Designing a nanobody against a Halobacteriales thioredoxin

A tryptophan, set in a loop just ahead of the redox-active cysteines, is the most distinctive residue of this site on the thiol reductase thioredoxin from Halobacteriales. Around it lie a proline at the start of a helix, an acidic stretch, and a loop ending in a leucine.

The target sequence is: MSVSLMDFHADWCGPCKTQDPILDELKNDWGDRFDLEKVNVDEEQDVANEYQVRSLPTLIVENDDGVVERFVGVTQREDIEDALERAGA

The starting nanobody (VHH) is: EVQLQESGGGLVQAGGSLRLSCAASGRTDSIFFMGWFRQAPGKEREFVAEIEWSGGATYYADSVKGRFTISRDNAKNTVYLQMNSLKPEDTAVYYCAAKETPYTIYLYWGQGTQVTVSS

Predicted starting complex, target first:
């Protein structure tokens, strides 16, 4: 089961900067158990539209079966970890 | 529901200056921020600057700090981008954009205006 965490962000988004260290530490600790994909919504508007992202930051946990969880706003590590485990990571 | 029209682009020599304008029309009472983005050939669109409509707070990309200034004229529903000390790297199509809240994505975009900086 391939598991990804998509981080939708933008250069103007202050709360995204709060989310960044949480994701960095999580990826450092979990390693290859999931893929971290950072999506700048102003550069990749088609991806943001595909996932219907309207507010930032937004995190999406996804596996081979599709979207498992969506978080809007700064999200704590524990909630992200729970979603990653549910996705099969 | 919000239409944006850029103007003021053109050809300018390196080290020169240019001022872009963006006029907003339609439901302009819903605008919270207006901003400028740019896209060079073969590159992704990048953020340049934004201004809070009511409070006037401004934010700039690091690449333009000290050279570009965003400002607004609320009576004309217009935002400006003053570009000084222009470099060939500033060559791009410049887009005006607007968003309804501090944290929603930019939903309203103009058609773009070409800025070309020659060496």
């Amino acid at each position: 089961m391939s598991v990804s965490l998509m981080d939708f962000h933008a250069d103007w988004c202050g709360p995204c900067k709060t989310q960044d260290p949480i994701l960095d530490e999580l990826k450092n600790d979990w390693g290859d158990r999931f893929d971290l994909e950072k999506v700048n919504v102003d550069e990749e508007q088609d991806v943001a539209n595909e996932y219907q992202v309207r507010s930032l930051p937004t995190l999406i946990v996804e596996n081979d079966d599709g979207v498992v969880e969506r978080f809007v706003g700064v999200t704590q590590r524990e909630d992200i970890e729970d979603a990653l485990e549910r996705a099969g990571a | 529901e919000v239409q944006l029209q850029e103007s003021g682009g053109g050809l300018v020599q390196a080290g020169g200056s240019l001022r872009l304008s963006c006029a907003a029309s339609g439901r302009t009472d819903s605008i919270f921020f207006m901003g400028w983005f740019r896209q060079a050939p073969g590159k992704e669109r990048e953020f340049v600057a934004e201004i809070e409509w009511s409070g006037g707070a401004t934010y700039y990309a690091d690449s333009v700090k000290g050279r570009f200034t965003i400002s607004r004229d609320n009576a004309k529903n217009t935002v400006y981008l003053q570009m000084n000390s222009l470099k060939p790297e500033d060559t791009a199509v410049y887009y005006c954009a607007a968003k309804e809240t501090p944290y929603t994505i930019y939903l309203y975009w103009g058609q773009g205006t070409q800025v070309t900086v020659s060496s």

All structures and outcomes here come from prediction, and real binding may differ. Numbering runs sequentially along each chain, with no antibody scheme. On the target, the tryptophan is W12, the proline is P15, the acidic stretch includes D42, E43 and D46, and the loop runs from V53 to L56. Each variant is compared with the baseline, the best design up to that point.

P102->E in CDR3 versus the starting design: the predicted advantage goes to the variant. The starting nanobody cannot be placed reliably on the target, whereas this one can. The glutamate only grazes target W12, so its contacts hardly explain the gain; perhaps removing the proline lets CDR3 take a more suitable shape. E102 is carried forward.

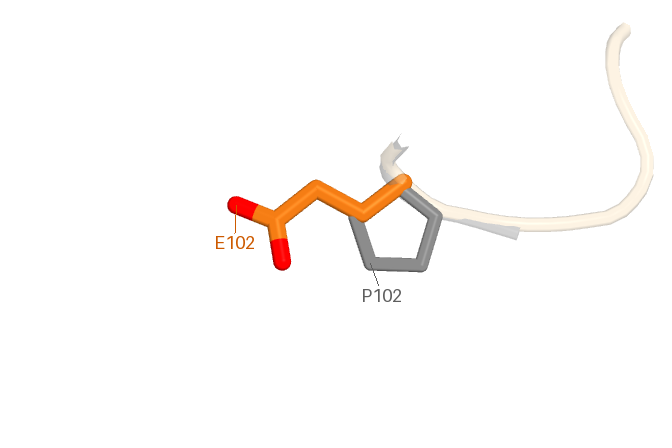
The P102->E edit, with the old side chain in gray and the new one in orange; target residues, blue in other close-ups, are too distant to be drawn. Dashes in these pictures mark polar contacts in a single prediction; some don't hold up in repeat predictions, and the text doesn't count them.

My read on K99->R, Y103->F and Y106->R together is a predicted loss in affinity. In the baseline CDR3, K99 and Y106 lie against target W12, while Y103 rests on target P15 and pairs its backbone with that of L56. The variant has no dependable pose. Trading an aromatic neighbor of the tryptophan for arginine is the most drastic change, but I cannot separate the three edits.

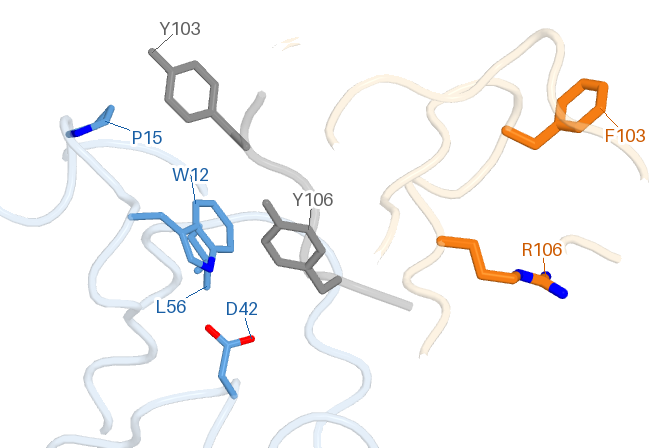
Y103->F and Y106->R laid onto the earlier pose, with target W12, P15, D42 and L56.

E50->P with I105->T is expected to lower affinity sharply. Binder E50, in CDR2, only brushes target W12. I105, in CDR3, does much more, fitting against target V41, R54 and L56 and making a main-chain hydrogen bond with R54. With both replaced, the placement of the nanobody becomes uncertain, and either edit could be responsible.

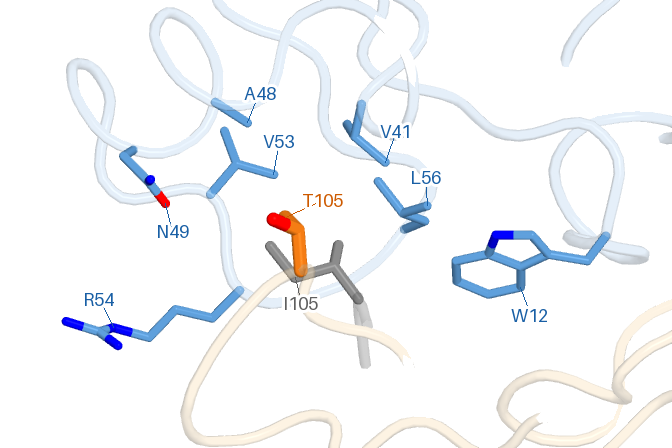
I105->T among target residues including W12, V41, V53, R54 and L56.

I105->T alone versus the baseline: a large predicted advantage to the baseline. Again no reliable pose emerges, so this edit is enough to do the damage. Threonine is smaller and more polar than isoleucine, and I infer that, with the rest of CDR3 as it stands, the loop needs the hydrophobic contact with target V41 and L56.

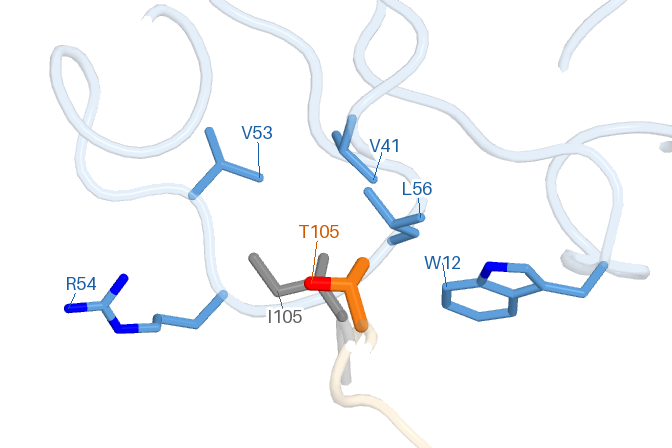
I105->T laid onto the earlier pose, with target W12, V41, V53, R54 and L56.

I read K99->R, T104->S and I105->T together as a probable gain in modelled affinity. Binder R99 lies on target W12 as the lysine does, and S104 keeps the same glancing contacts with W12, R54 and S55. T105 trades target V41 for W12, keeps R54 and L56, and adds a hydrogen bond to the R54 backbone beside the existing main-chain pairing. Framework F47 leaves target D11.

So an edit that is harmful alone belongs to an improvement once its neighbors change. Possibly R99, S104 or both help seat the loop so that the threonine hydroxyl finds a partner. All three edits join the baseline.

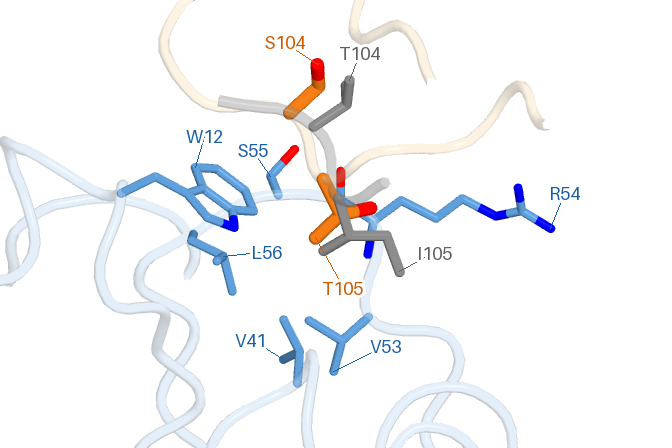
I105->T and T104->S, with target W12, V41 and V53 through L56.

L107->D in CDR3 is expected to weaken binding. The leucine lies against target R54, which the aspartate scarcely reaches. An acid beside an arginine looks attractive on paper, but no salt bridge appears, and arginine also offers surface for nonpolar packing. In the framework, F37 picks up target W12, while E44 comes close to the like charge of target E43, which may add to the cost.

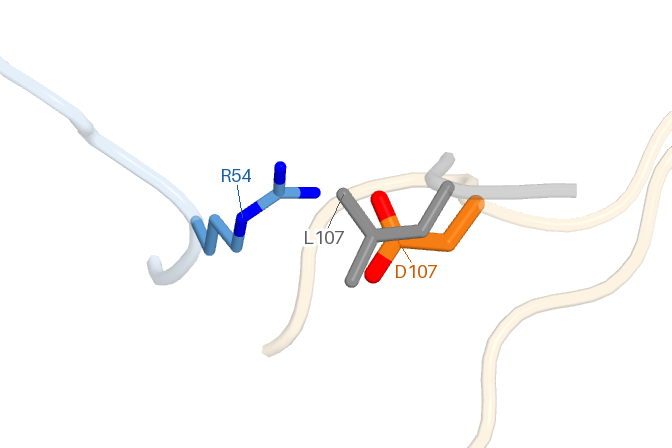
L107->D beside target R54.

G55->T with T101->N versus the baseline: the computed advantage is with the variant. Neither position 55 in CDR2 nor position 101 in CDR3 touches the target consistently, before or after, so the contacts offer no explanation. An effect on loop shape is conceivable, from either edit. Both are kept.

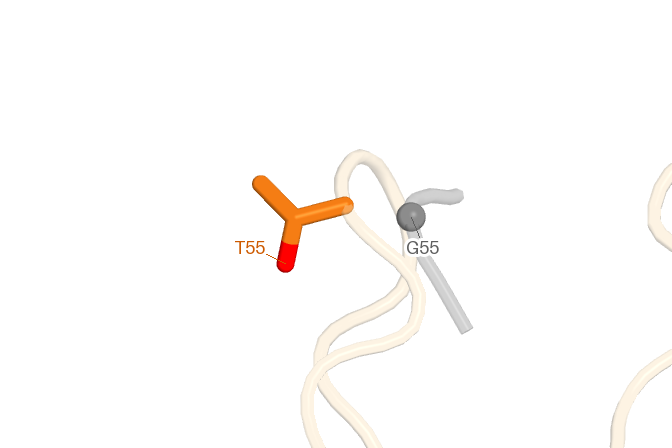
G55->T, with no target residue near enough to be drawn.

For R99->K, S104->A and Y106->W, my read is a large drop in predicted affinity. In the baseline, R99 and Y106 both contact target W12, and S104 skims W12, R54 and S55. The variant cannot be placed with confidence. It recreates the pairing of K99 with T105 that fared badly before, though the bulkier ring at 106 or the missing hydroxyl at 104 could matter just as much.

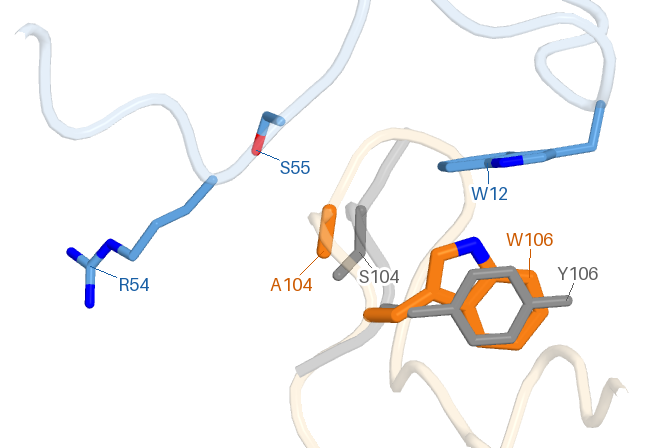
S104->A and Y106->W laid onto the earlier pose, with target W12, R54 and S55.

E50->P, now by itself, is expected to raise affinity. Where the glutamate only brushes target W12, the proline sits against both W12 and D42, and the whole pose shifts. Binder F33 arrives on W12, F47 moves from W12 to target E43, and framework R45 forms a salt bridge with target D46. Binder Y59 gives up its packing and hydrogen bond with target D11.

My inference is that replacing a negative charge with a compact nonpolar ring lets this face of the nanobody approach the acidic stretch. P50 enters the baseline.

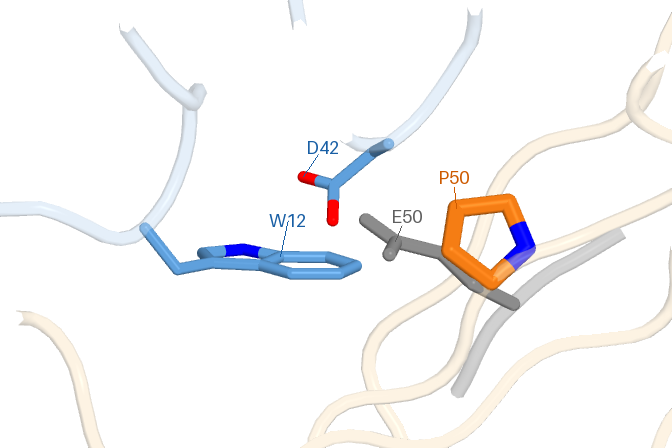
E50->P, with the old binder laid onto the new pose beside target W12 and D42.

R99->P versus the baseline: the prediction favors the baseline by a wide margin. In the shifted pose, binder R99 makes a salt bridge with target D42 and a hydrogen bond to the W12 backbone. A proline side chain can do neither, and it also constrains the base of CDR3. Either could explain why the variant has no convincing pose.

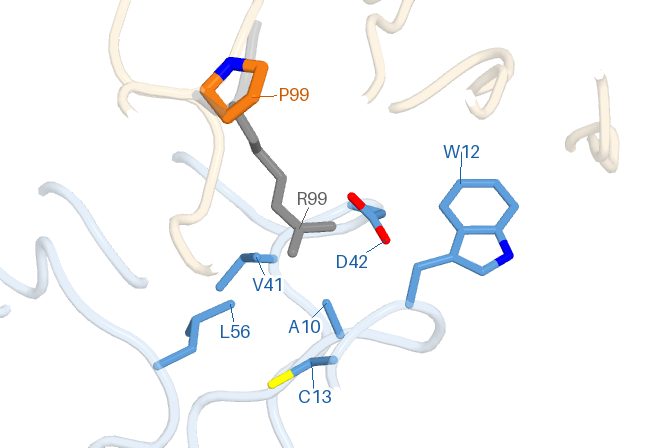
R99->P laid onto the earlier pose, with target residues including W12, C13 and D42.

My read on I51->L in CDR2 is probably a loss in computed affinity. The isoleucine has only marginal contact with target W12, and the leucine has none that persists. Elsewhere, binder F32 gains W12 and E102 comes off target P15. The side chains are the same size, so I suspect that their different branching acts indirectly on the loops.

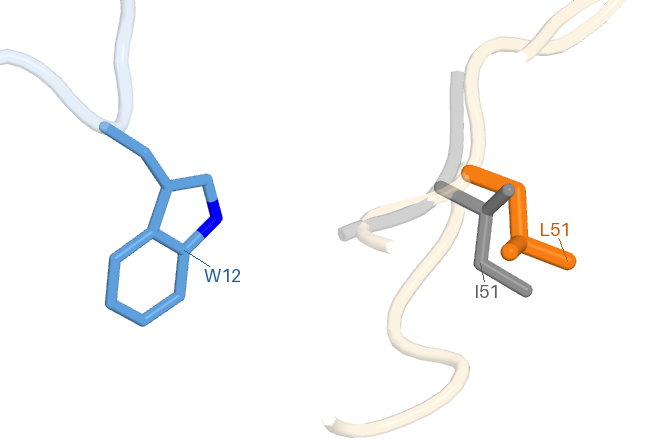
I51->L near target W12.

F32->D, P50->E and A57->S together are expected to leave affinity about where it is. Position 32 in CDR1 stays off the target, S57 loses the alanine's contact with target W12, and E50 once more only grazes W12. The pose shifts back: binder F47 returns to W12 and Y59 to target D11, while the contacts of F33 with W12, R45 with D46 and F47 with E43 disappear. Since the variant undoes a helpful edit, the tie may conceal opposing effects. The baseline stands.

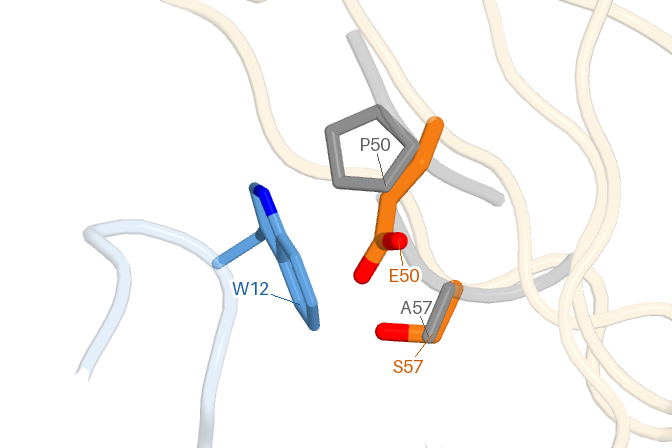
P50->E and A57->S, with the old binder laid onto the new pose beside target W12.

F32->D alone versus the baseline: advantage to the variant in predicted binding. Neither side chain has a lasting contact with the target, and the one addition is that binder T105 now touches target S55. That leaves the gain largely unexplained, though it fits the idea that D32 offsets a loss in the previous variant. D32 is carried forward.

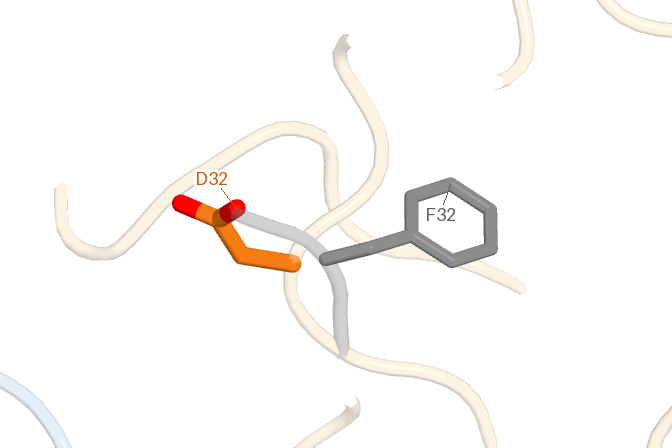
F32->D, with no target residue within drawing range.

I read I51->M as making no real difference to modelled affinity. Methionine skims target W12 just as isoleucine does, and binder A57 loses its contact with W12 at no evident cost. Position 51 thus accepts methionine better than leucine, for reasons its slight contacts do not reveal. The baseline keeps I51.

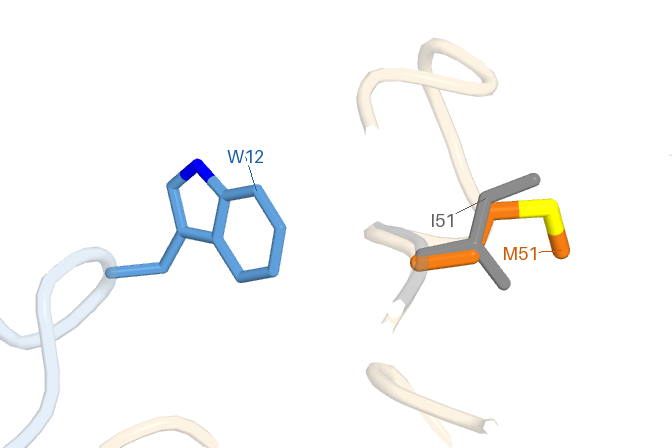
I51->M near target W12.

Y103->K in CDR3 is expected to reduce affinity greatly. The tyrosine rests on target P15 while its main chain hydrogen-bonds to that of target L56, and with lysine no trustworthy pose remains. Lysine has the same backbone groups, so the likely problem is a flexible, charged side chain making a poor cover for the proline ring.

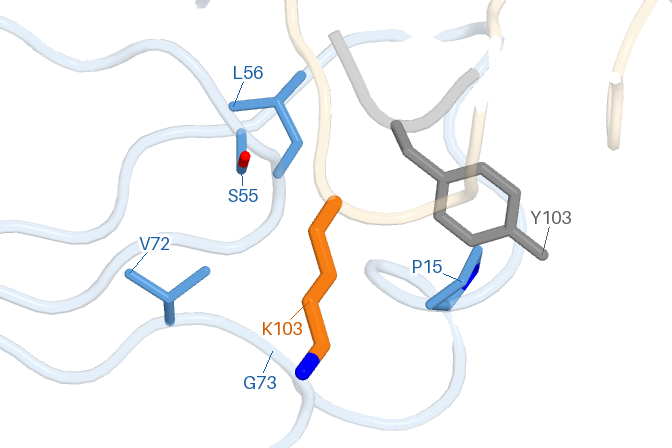
Y103->K with target P15, S55, L56, V72 and G73.

E102->P versus the baseline: the baseline is far ahead in predicted binding. By this stage binder E102 lies against target P15 and hydrogen-bonds to the backbone of G14, at the start of a helix, where exposed amides generally welcome a carboxylate. Proline manages only faint contacts with target W12, C13 and L56. Binder R99 also loses its hydrogen bond to W12, and T105 its contact with S55, suggesting that the disturbance spreads along CDR3.

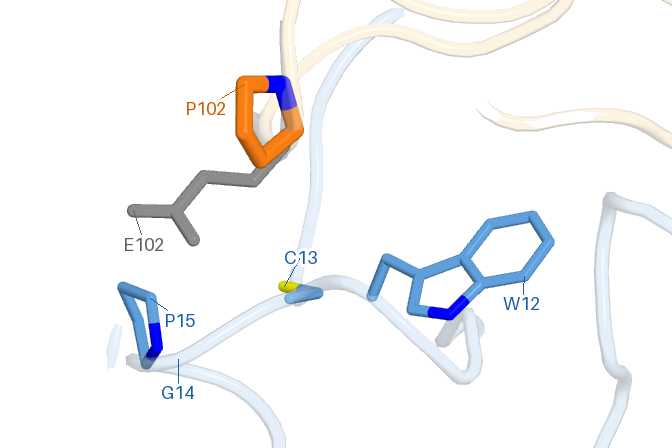
E102->P with target W12, C13, G14 and P15.

My read on Y103->L is probably no real change in predicted affinity. Leucine keeps both the packing on target P15 and the backbone pairing with L56, and binder E102 gains a contact with target C13. Set beside the lysine result, this suggests that position 103 needs nonpolar bulk but can do without an aromatic ring or hydroxyl. Y103 stays.

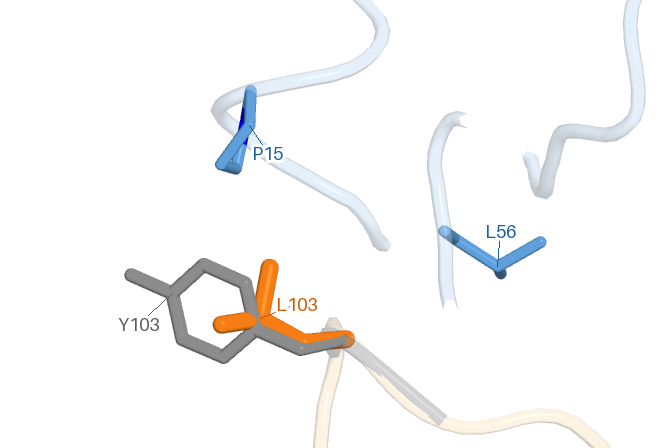
Y103->L with target P15 and L56.

A57->R in CDR2 is expected to leave affinity intact. Arginine touches target W12 as alanine does, and its charge finds no new salt bridge. Binder R99 loses its hydrogen bond to the W12 backbone, which hints that this bond alone is not decisive. The edit is not adopted.

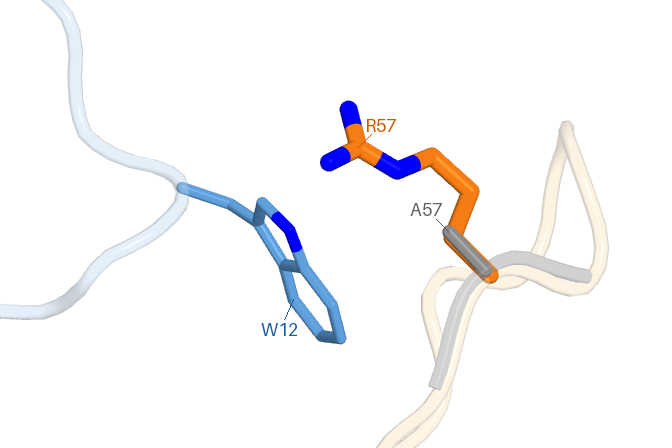
A57->R beside target W12.

T105->L versus the baseline: a large computed advantage to the baseline. The threonine nestles against target V41 and the loop from V53 to L56, hydrogen-bonding to the backbones of V53 and R54. Leucine keeps the main-chain pairing with R54 and touches W12, R54 and L56, but it has no hydroxyl for the other bonds.

The pose shifts as well. Binder F47, R99 and Y106 gather on target W12, while F33 leaves it, F47 leaves target E43, and the salt bridge from R45 to target D46 breaks. Although isoleucine beats threonine in the earlier setting, this pose seems to need the smaller, polar residue.

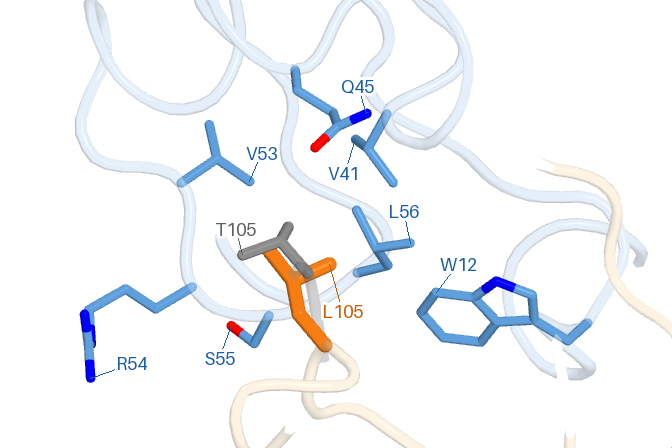
T105->L with target W12, V41, Q45 and V53 through L56.

The best design overall is the baseline established by F32->D alone, and it is predicted to bind far better than the start, with a confidently modelled interface. It carries F32->D, E50->P, G55->T, K99->R, T101->N, P102->E, T104->S and I105->T.

Its sequence is: EVQLQESGGGLVQAGGSLRLSCAASGRTDSIDFMGWFRQAPGKEREFVAPIEWSTGATYYADSVKGRFTISRDNAKNTVYLQMNSLKPEDTAVYYCAARENEYSTYLYWGQGTQVTVSS

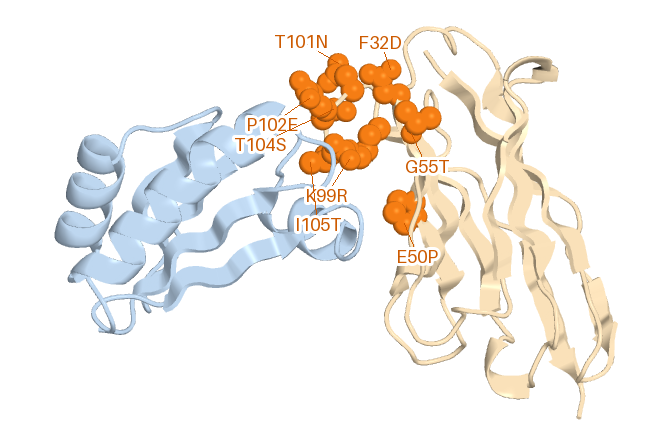
The whole final complex, with the target in pale blue, the binder in pale orange, and side chains that differ from the start as orange spheres.

What the predictions favor, then, is a binder that surrounds target W12 and holds the backbone on either side of it. Binder F33, P50, E52, A57 and Y59 supply the surface against the tryptophan. In CDR3, the preference is for glutamate at 102 against target G14 and P15, and a substantial hydrophobic side chain at 103, tyrosine or leucine, on P15. The main chain at 103 and 105 pairs with target L56 and R54. Position 105 favors threonine in the final setting, which includes R99 and S104, and position 107 favors leucine over aspartate against target R54.

Along the target's acidic stretch, the favored binder offers positive charges and hydrogen bond donors: R99 and Y106 to D42, Y59 to E43, and R45 to D46. Framework F37, F47 and W109 add packing on target D42, E43 and Q45, and compact, uncharged P50 appears to permit this arrangement. Binder D32, and T55 and N101 as a pair, help in the predictions without steady contacts of their own.

The predictions argue against proline at binder position 99 or 102, lysine at 103, leucine at 51 or 105, and an acid at 50 or 107. Both variants that replace Y106 also fare worse, although neither isolates it. Above all, the preference at 105 reverses as the surrounding sequence changes, so an edit there is best judged together with its neighbors.